# A minibinder against ribosome-binding factor A

The target is ribosome-binding factor A from unclassified Elusimicrobiota.

Target sequence: MLPYKRSERIRKLLQEEISKILRDIKDPKLGFVTVTEVKISDDLSVSRVFYSVLGDEKERSDTGKVLSKATGYIRHCLSCSLELRKVPDIEFIYDDTAERAVRIYSLLDGIKDEEKTSRK

Starting binder sequence: MKKLEEFTRKEAFEMLEKVIEYLKILSAKEASEVLLAMALIVGKFASPKNREKIDRVYLEVVEEKDKKKKRKQLKKALKVLLEILEEEEANQ

A model of the two together, with the target as the first chain:
């Protein structure tokens, strides 16, 4: 019972704080990044941080490199802001859900586009 | 097919209106995926304050486990994105 509540509270704090930290990074190669999900191990030792990037393959690749290099900095910021003695190890995992959504909004656009084309 | 980074502000506005209009025909999974896509696109045009708001409304949807409440929150989040685009346009 208590471990569930603590791990869920820490997961939410991580998602909020990592999102803040990422917005403050001034590296021009860091694209528009959204943290989409955070998973934390039961023993609170490892966190998997899922993220999405607006941009093409180069922007995605550049962002991944920036995040990989910034992991230590991000953990340091988390240690300071959350006052945790032990910050989970962080692994950034790309989430391509938004790119996969292209079929959905293309279908919606097709409905409207067919109507507009017909009325031309 | 249009990629996320190719949306202009006008196209983003038009797509967001379509997503809201046709939300009921999308599955909950499809609606959530499109919400993420729209959040990224709108975030491109948003001020830092409004990007923070976008992140917050997206998180509220992700954290909601009740399917009926989640769908209501999805619609609310999409409307917030539309309001942000309107606000950013007015500030041009």
């Amino acid at each position: 019972m208590l471990p569930y509540k603590r791990s869920e509270r820490i997961r939410k704090l991580l998602q909020e704080e990592i999102s803040k930290i990422l917005r403050d990074i001034k590296d021009p190669k860091l694209g528009f990044v959204t943290v989409t999900e955070v998973k934390i191990s039961d023993d609170l030792s490892v966190s998997r941080v899922f993220y999405s990037v607006l941009g093409d393959e180069k922007e995605r690749s550049d962002t991944g490199k920036v995040l990989s290099k910034a992991t230590g900095y991000i953990r340091h910021c988390l240690s300071c802001s959350l006052e945790l003695r032990k910050v989970p190890d962080i692994e950034f995992i790309y989430d391509d859900t938004a790119e996969r959504a292209v079929r959905i909004y293309s279908l919606l656009d097709g409905i409207k586009d067919e109507e507009k084309t017909s009325r031309k | 097919m249009k990629k996320l980074e190719e949306f202009t502000r006008k196209e983003a506005f038009e797509m967001l209106e379509k997503v809201i209009e046709y939300l009921k025909i999308l599955s909950a999974k499809e609606a959530s995926e499109v919400l993420l896509a729209m959040a990224l696109i709108v975030g491109k045009f948003a001020s830092p304050k409004n990007r923070e708001k976008i992140d917050r409304v997206y998180l509220e949807v992700v954290e909601e486990k009740d399917k009926k409440k989640k769908r209501k929150q999805l619609k609310k989040a999409l409307k917030v994105l539309l309001e942000i685009l309107e606000e950013e346009e007015a500030n041009q």

Every structure here is modelled, and every effect on binding comes from computation rather than experiment.

## Helix 3 and the target's charged helix

The first candidate carries E63Q. The binder's E63, in helix 3, forms a salt bridge with target R11 and rests against K12, but also lies near the like charge of target E8. In this binder, the mutation is predicted to boost binding greatly, and it becomes the baseline. Q63 hydrogen-bonds to target K12, through backbone atoms, and to Q15. A neutral amide probably suits this mixed-charge patch because it can donate and accept hydrogen bonds without repelling E8.

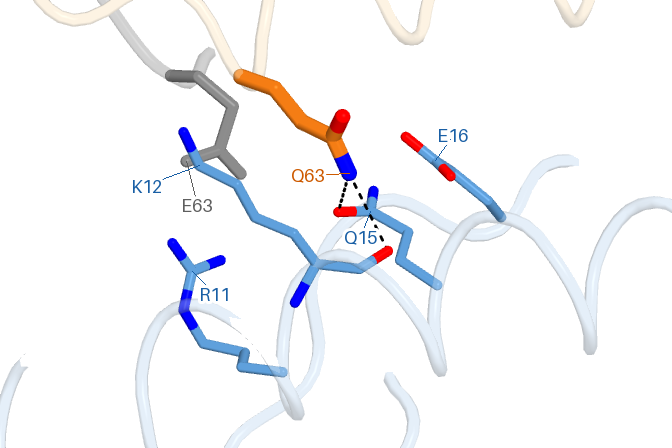
E63Q near target R11, K12, Q15 and E16, with the old side chain gray, the new one orange and target residues blue. Only one of the repeated predictions is pictured each time, with dashes for its possible hydrogen bonds; the text follows the consensus of the predictions, so the two can differ.

## The N-terminal loop and helix 2

L4Y changes a binder loop leucine that nestles among target L54, A98, V102 and Y105. The predicted outcome, with the baseline as the point of comparison, is a loss, so L4 stays. Y4 keeps L54 and A98 but gives up V102 and Y105. A flat, rigid ring seems to fit this nonpolar hollow less well than a branched chain.

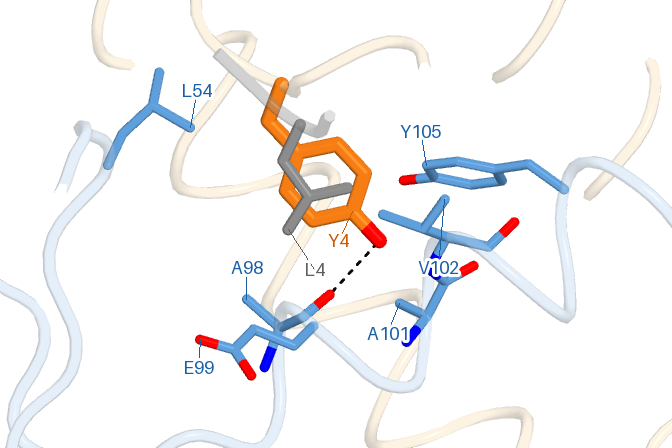
L4Y beside target L54, A98, E99, A101, V102 and Y105.

L36F alters a leucine in binder helix 2 that spans target strand residues T34, T36 and S52 and helix residues T97 and A98. As far as modelled binding goes, the mutation is highly detrimental and is dropped. The binder cannot be placed reliably, so the new contacts are unknown. The ring may be too bulky for the junction of sheet and helix.

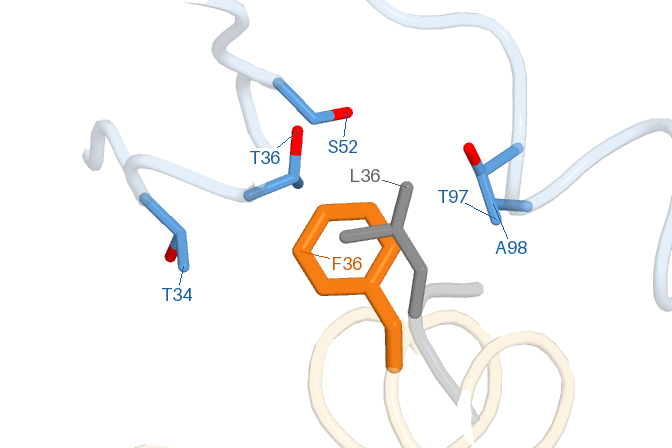
L36F with target T34, T36, S52, T97 and A98.

L36M puts a flexible, unbranched chain at the same junction. Per the model, binding moves sharply downward from the baseline, and L36 remains. M36 reaches target D95 but lets go of T34 and S52, while binder I54 and D55 lose target F32. Both replacements are hydrophobic, which suggests that the site selects for leucine's shape.

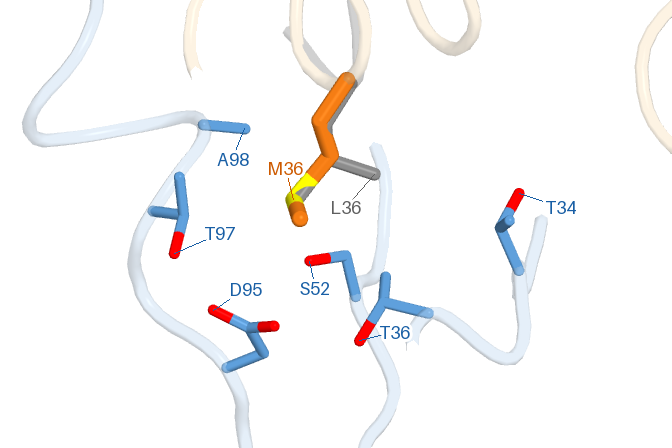
L36M with target T34, T36, S52, D95, T97 and A98.

## Across the target's sheet and C-terminal helix

Y58E replaces a tyrosine in binder helix 3 that lies over target T34 and T36. The mutation is predicted to reduce binding severely and is discarded. No dependable model of the complex emerges. A plausible reason is that the ring covers the threonines, whereas glutamate offers less surface and a charge that is costly to bury.

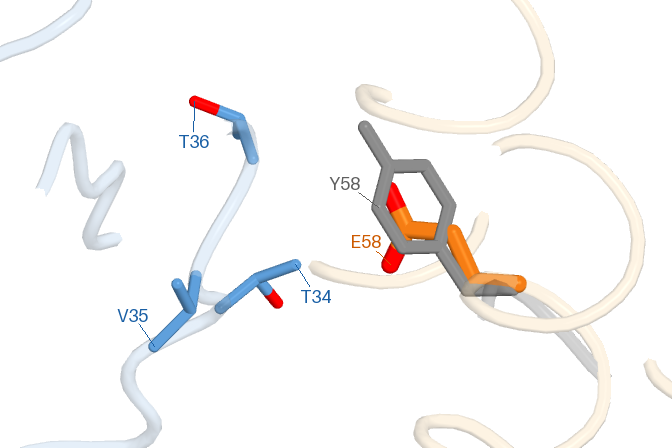
Y58E, laid onto the earlier design's pose, with target T34, V35 and T36.

E5Y+I41M+Y58T changes that tyrosine along with binder E5, which contacts target L54 and G55, and binder I41, which grazes L54 and Y105. Against the baseline, the computed result is a large loss, and none of the mutations is kept. Y5 extends to target D56, but neither M41 nor T58 holds a steady contact, and binder L36 slips from T34 and S52. Removal of the ring at 58 would fit the previous result, though the combination prevents assigning blame.

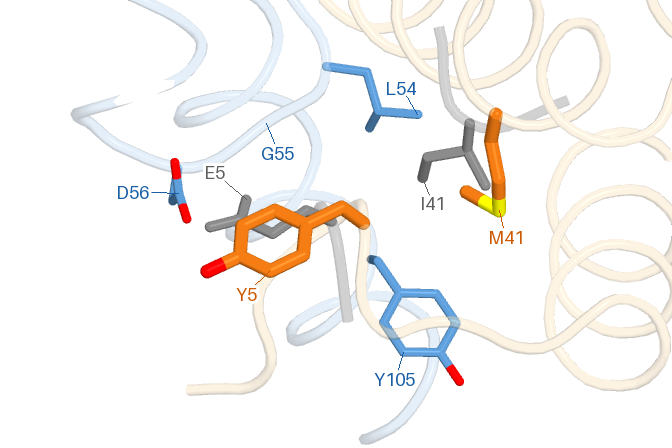
E5Y and I41M near target L54, G55, D56 and Y105.

A37M lengthens a small residue in binder helix 2 that faces target A98 and Y105. For predicted binding, the mutation is beneficial, and it joins E63Q in the baseline. M37 lies along target A98, A101 and V102, and binder F7 shifts from Y105 to V102. The target's alanines probably leave room that a pliable nonpolar chain can fill.

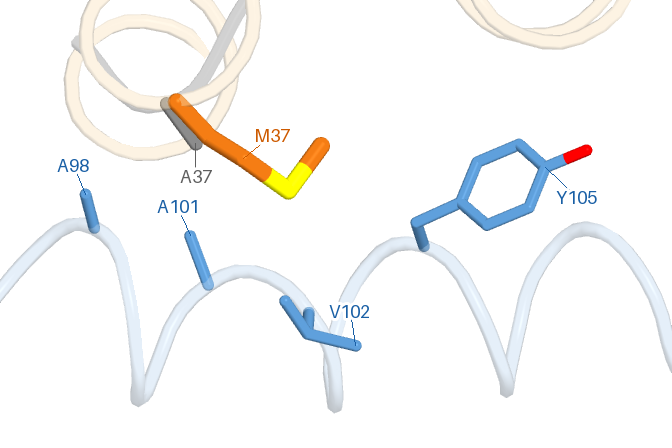
A37M against target A98, A101, V102 and Y105.

## Light contacts around the core

V62T adds a hydroxyl to a position in binder helix 3 that only brushes target Q15. Modelled binding moves downward relative to the baseline, which stays unchanged. T62 gains a hydrogen bond to Q15, but binder I54 and D55 lose target F32, and binder E21 loses a salt bridge to target K112. The new bond may not repay those losses, although the contacts do not show why they occur.

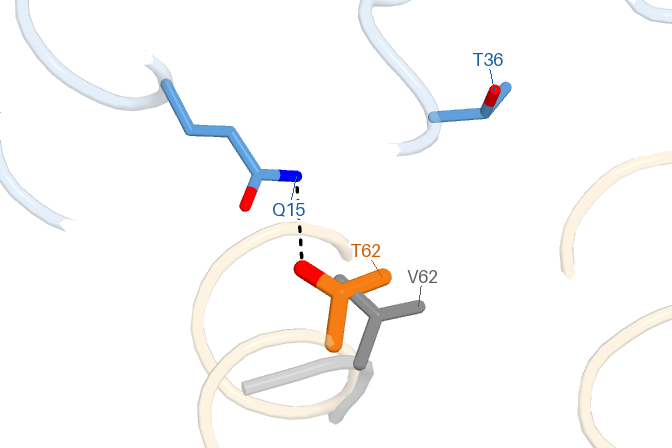
V62T near target Q15 and T36.

A39T enlarges an alanine in binder helix 2 that just reaches target F32. The mutation is not expected to alter binding appreciably and is left out. T39 meets F32 more fully, but the added surface is apparently too small to matter.

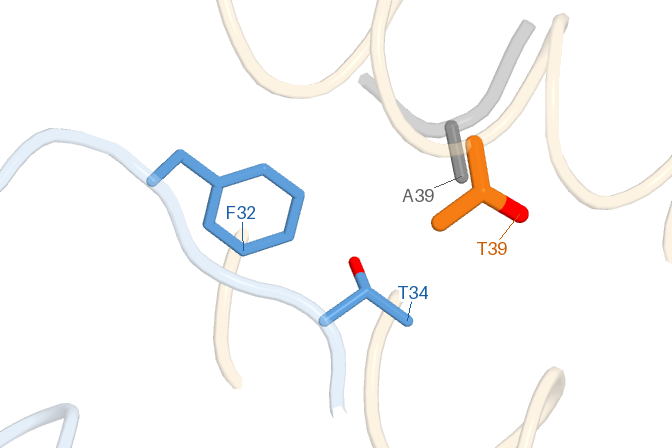
A39T with target F32 and T34.

V19I+A39T+V62T combines those two threonines with a change to V19, which sits in binder helix 1 against target Y105. Compared with the baseline, the predicted outcome is a wash, and the set is not adopted. I19 keeps Y105, while T39 and T62 only skim target T34 and Q15, respectively. The loss seen with V62T alone does not recur, for reasons the contacts leave unclear.

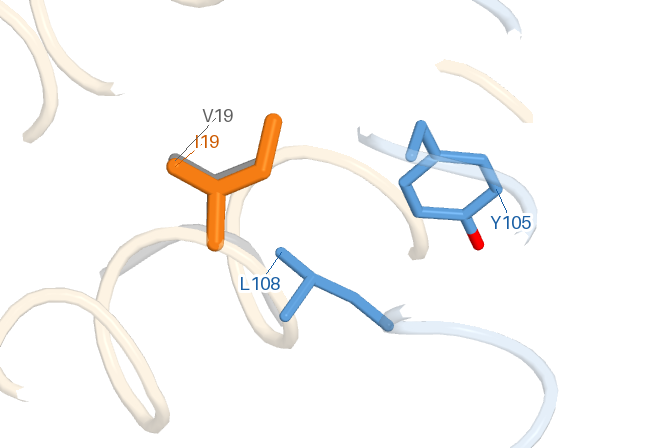
V19I near target Y105 and L108.

## The polar rim

E33S+V62T+K65D changes binder E33, which leans on target T97, V62 beside target Q15, and loop residue K65, which lies near the like charge of target R11. As far as computed binding goes, the combination is beneficial, and all three mutations enter the baseline. D65 forms a salt bridge with target K12, S33 lightly touches T97, A101 and I104, and T62 remains marginal at Q15. Exchanging repulsion for attraction at 65 is a reasonable explanation, but no candidate separates it from E33S or V62T.

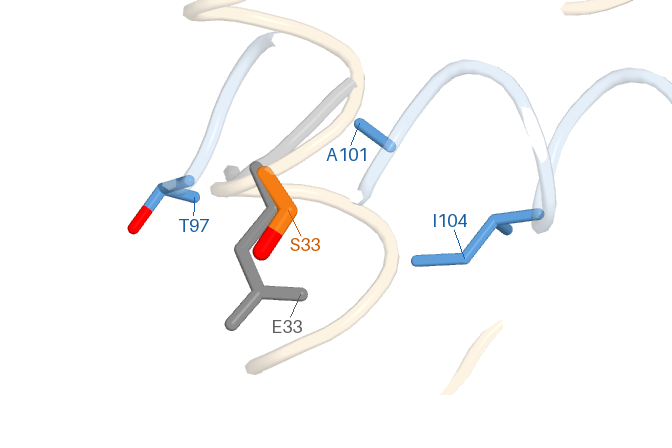
E33S beside target T97, A101 and I104.

## Along the target's C-terminal helix and nearby loops

M1H replaces the binder's first residue, which rests on target V102 and R103. Per the model, binding moves neither up nor down from the baseline, so M1 stays. H1 trades those contacts for a hydrogen bond to target S106, perhaps an even exchange at a mobile chain end.

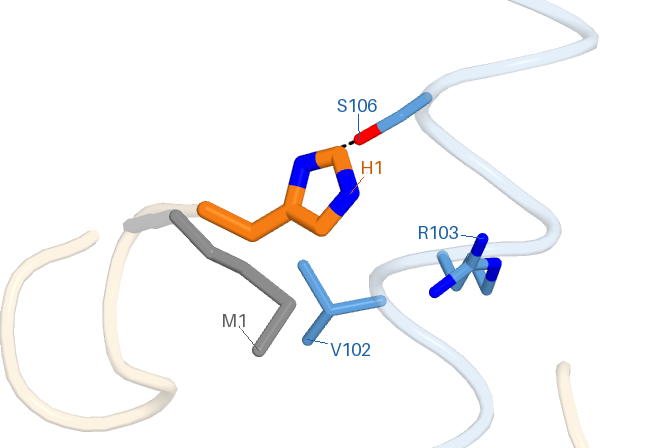
M1H with target V102, R103 and S106.

V34L extends a valine in binder helix 2 that contacts target I104. In this binder, the mutation leaves predicted binding about the same and is not retained. L34 adds target A101 and Y105, and binder T62 hydrogen-bonds to target Q15, but binder I25 loses target L108. The gains and the loss may cancel.

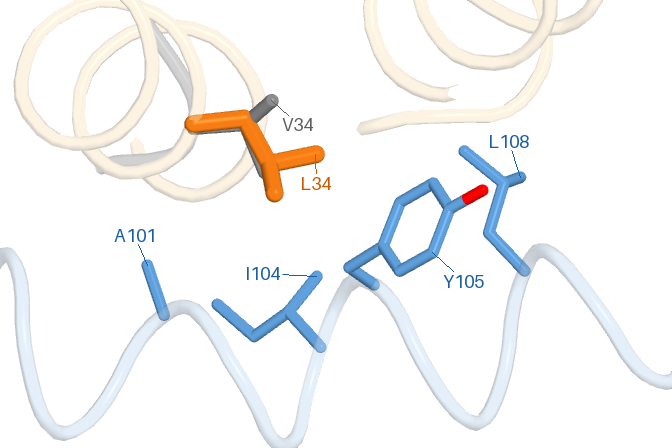
V34L among target A101, I104, Y105 and L108.

M1H+E17K+D55N pairs the terminal histidine with changes to binder E17, which has no lasting target contact, and D55, which forms a salt bridge with target R23. The modelled outcome against the baseline is a wash, and the set is passed over. N55 hydrogen-bonds to target T34 and the backbone of V33 and touches F32. H1 only grazes R103, K17 stays clear of the target, and binder L4 loses target L54 and V102. The amide's hydrogen bonds may compensate for the salt bridge, though they are not tested alone.

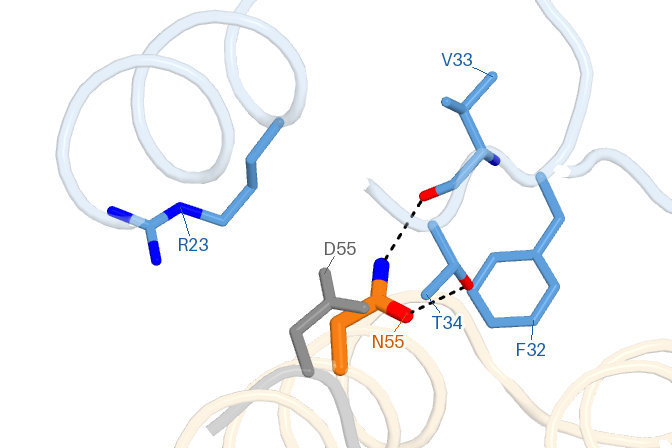
D55N with target R23, F32, V33 and T34.

V19I now appears by itself, at a binder position that in this baseline only brushes target Y105 and L108. For predicted binding it is neutral, and V19 is kept. I19 sits more firmly against Y105, but one extra methyl group seems to add little here.

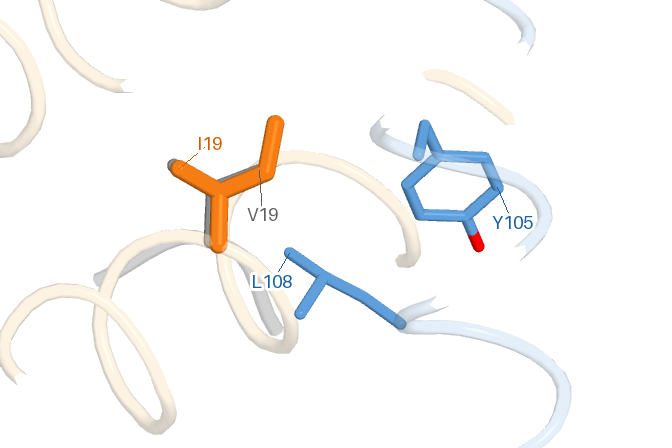
V19I beside target Y105 and L108.

L4Y+L40A+L59P changes three binder leucines. L4 contacts target L54, A98, E99 and V102; L40 covers F32, S52, V53 and L54; and L59 meets Q15 and E16. Computed binding moves far downward from the baseline, and the candidate is rejected. The binder shifts on the target: Y4 touches F32 and L54, A40 retains only F32, and P59 makes no stable contact. L4Y is already unfavorable alone, alanine removes nonpolar surface, and proline may distort helix 3, so all three could contribute.

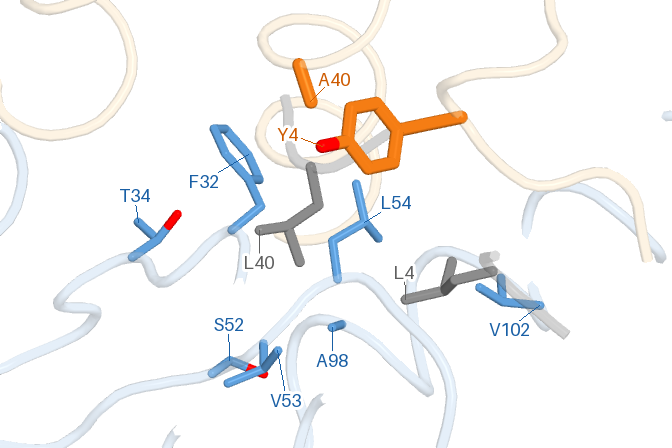
L40A and L4Y with target F32, T34, S52, V53, L54, A98 and V102.

## The assembled interface

The best design carries E33S+M37 in helix 2, the latter from A37M, together with V62T+E63Q+K65D in and just beyond helix 3. It is predicted to bind far better than the starting binder, and its interface is modelled with confidence.

Final binder sequence: MKKLEEFTRKEAFEMLEKVIEYLKILSAKEASSVLLMMALIVGKFASPKNREKIDRVYLEVTQEDDKKKKRKQLKKALKVLLEILEEEEANQ

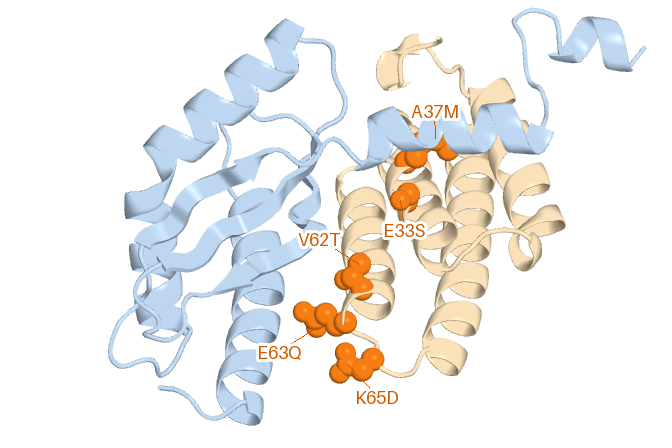
The final complex, with the target pale blue, the binder pale orange and side chains that differ from the start as orange spheres.

The predictions favor a closely fitted nonpolar core. They support leucine at binder position 36, between the target's sheet and helix; methionine at 37, along target A98, A101 and V102; tyrosine at 58, over target T34 and T36; and leucine at 4, near target L54 and V102. Binder L40 and L59 also appear worth keeping, although they are only changed in combination.

At the target's charged helix, the predictions favor a neutral amide at binder position 63 and, less certainly, an acid at 65 to pair with target K12. The substitutions tried at binder positions 1, 19, 34 and 39 make little computed difference. The models argue against rings at 4 or 36, methionine at 36 and removing the ring at 58, and they give reason for caution with proline in helix 3. An added contact is no assurance of better predicted binding, especially when existing ones are lost.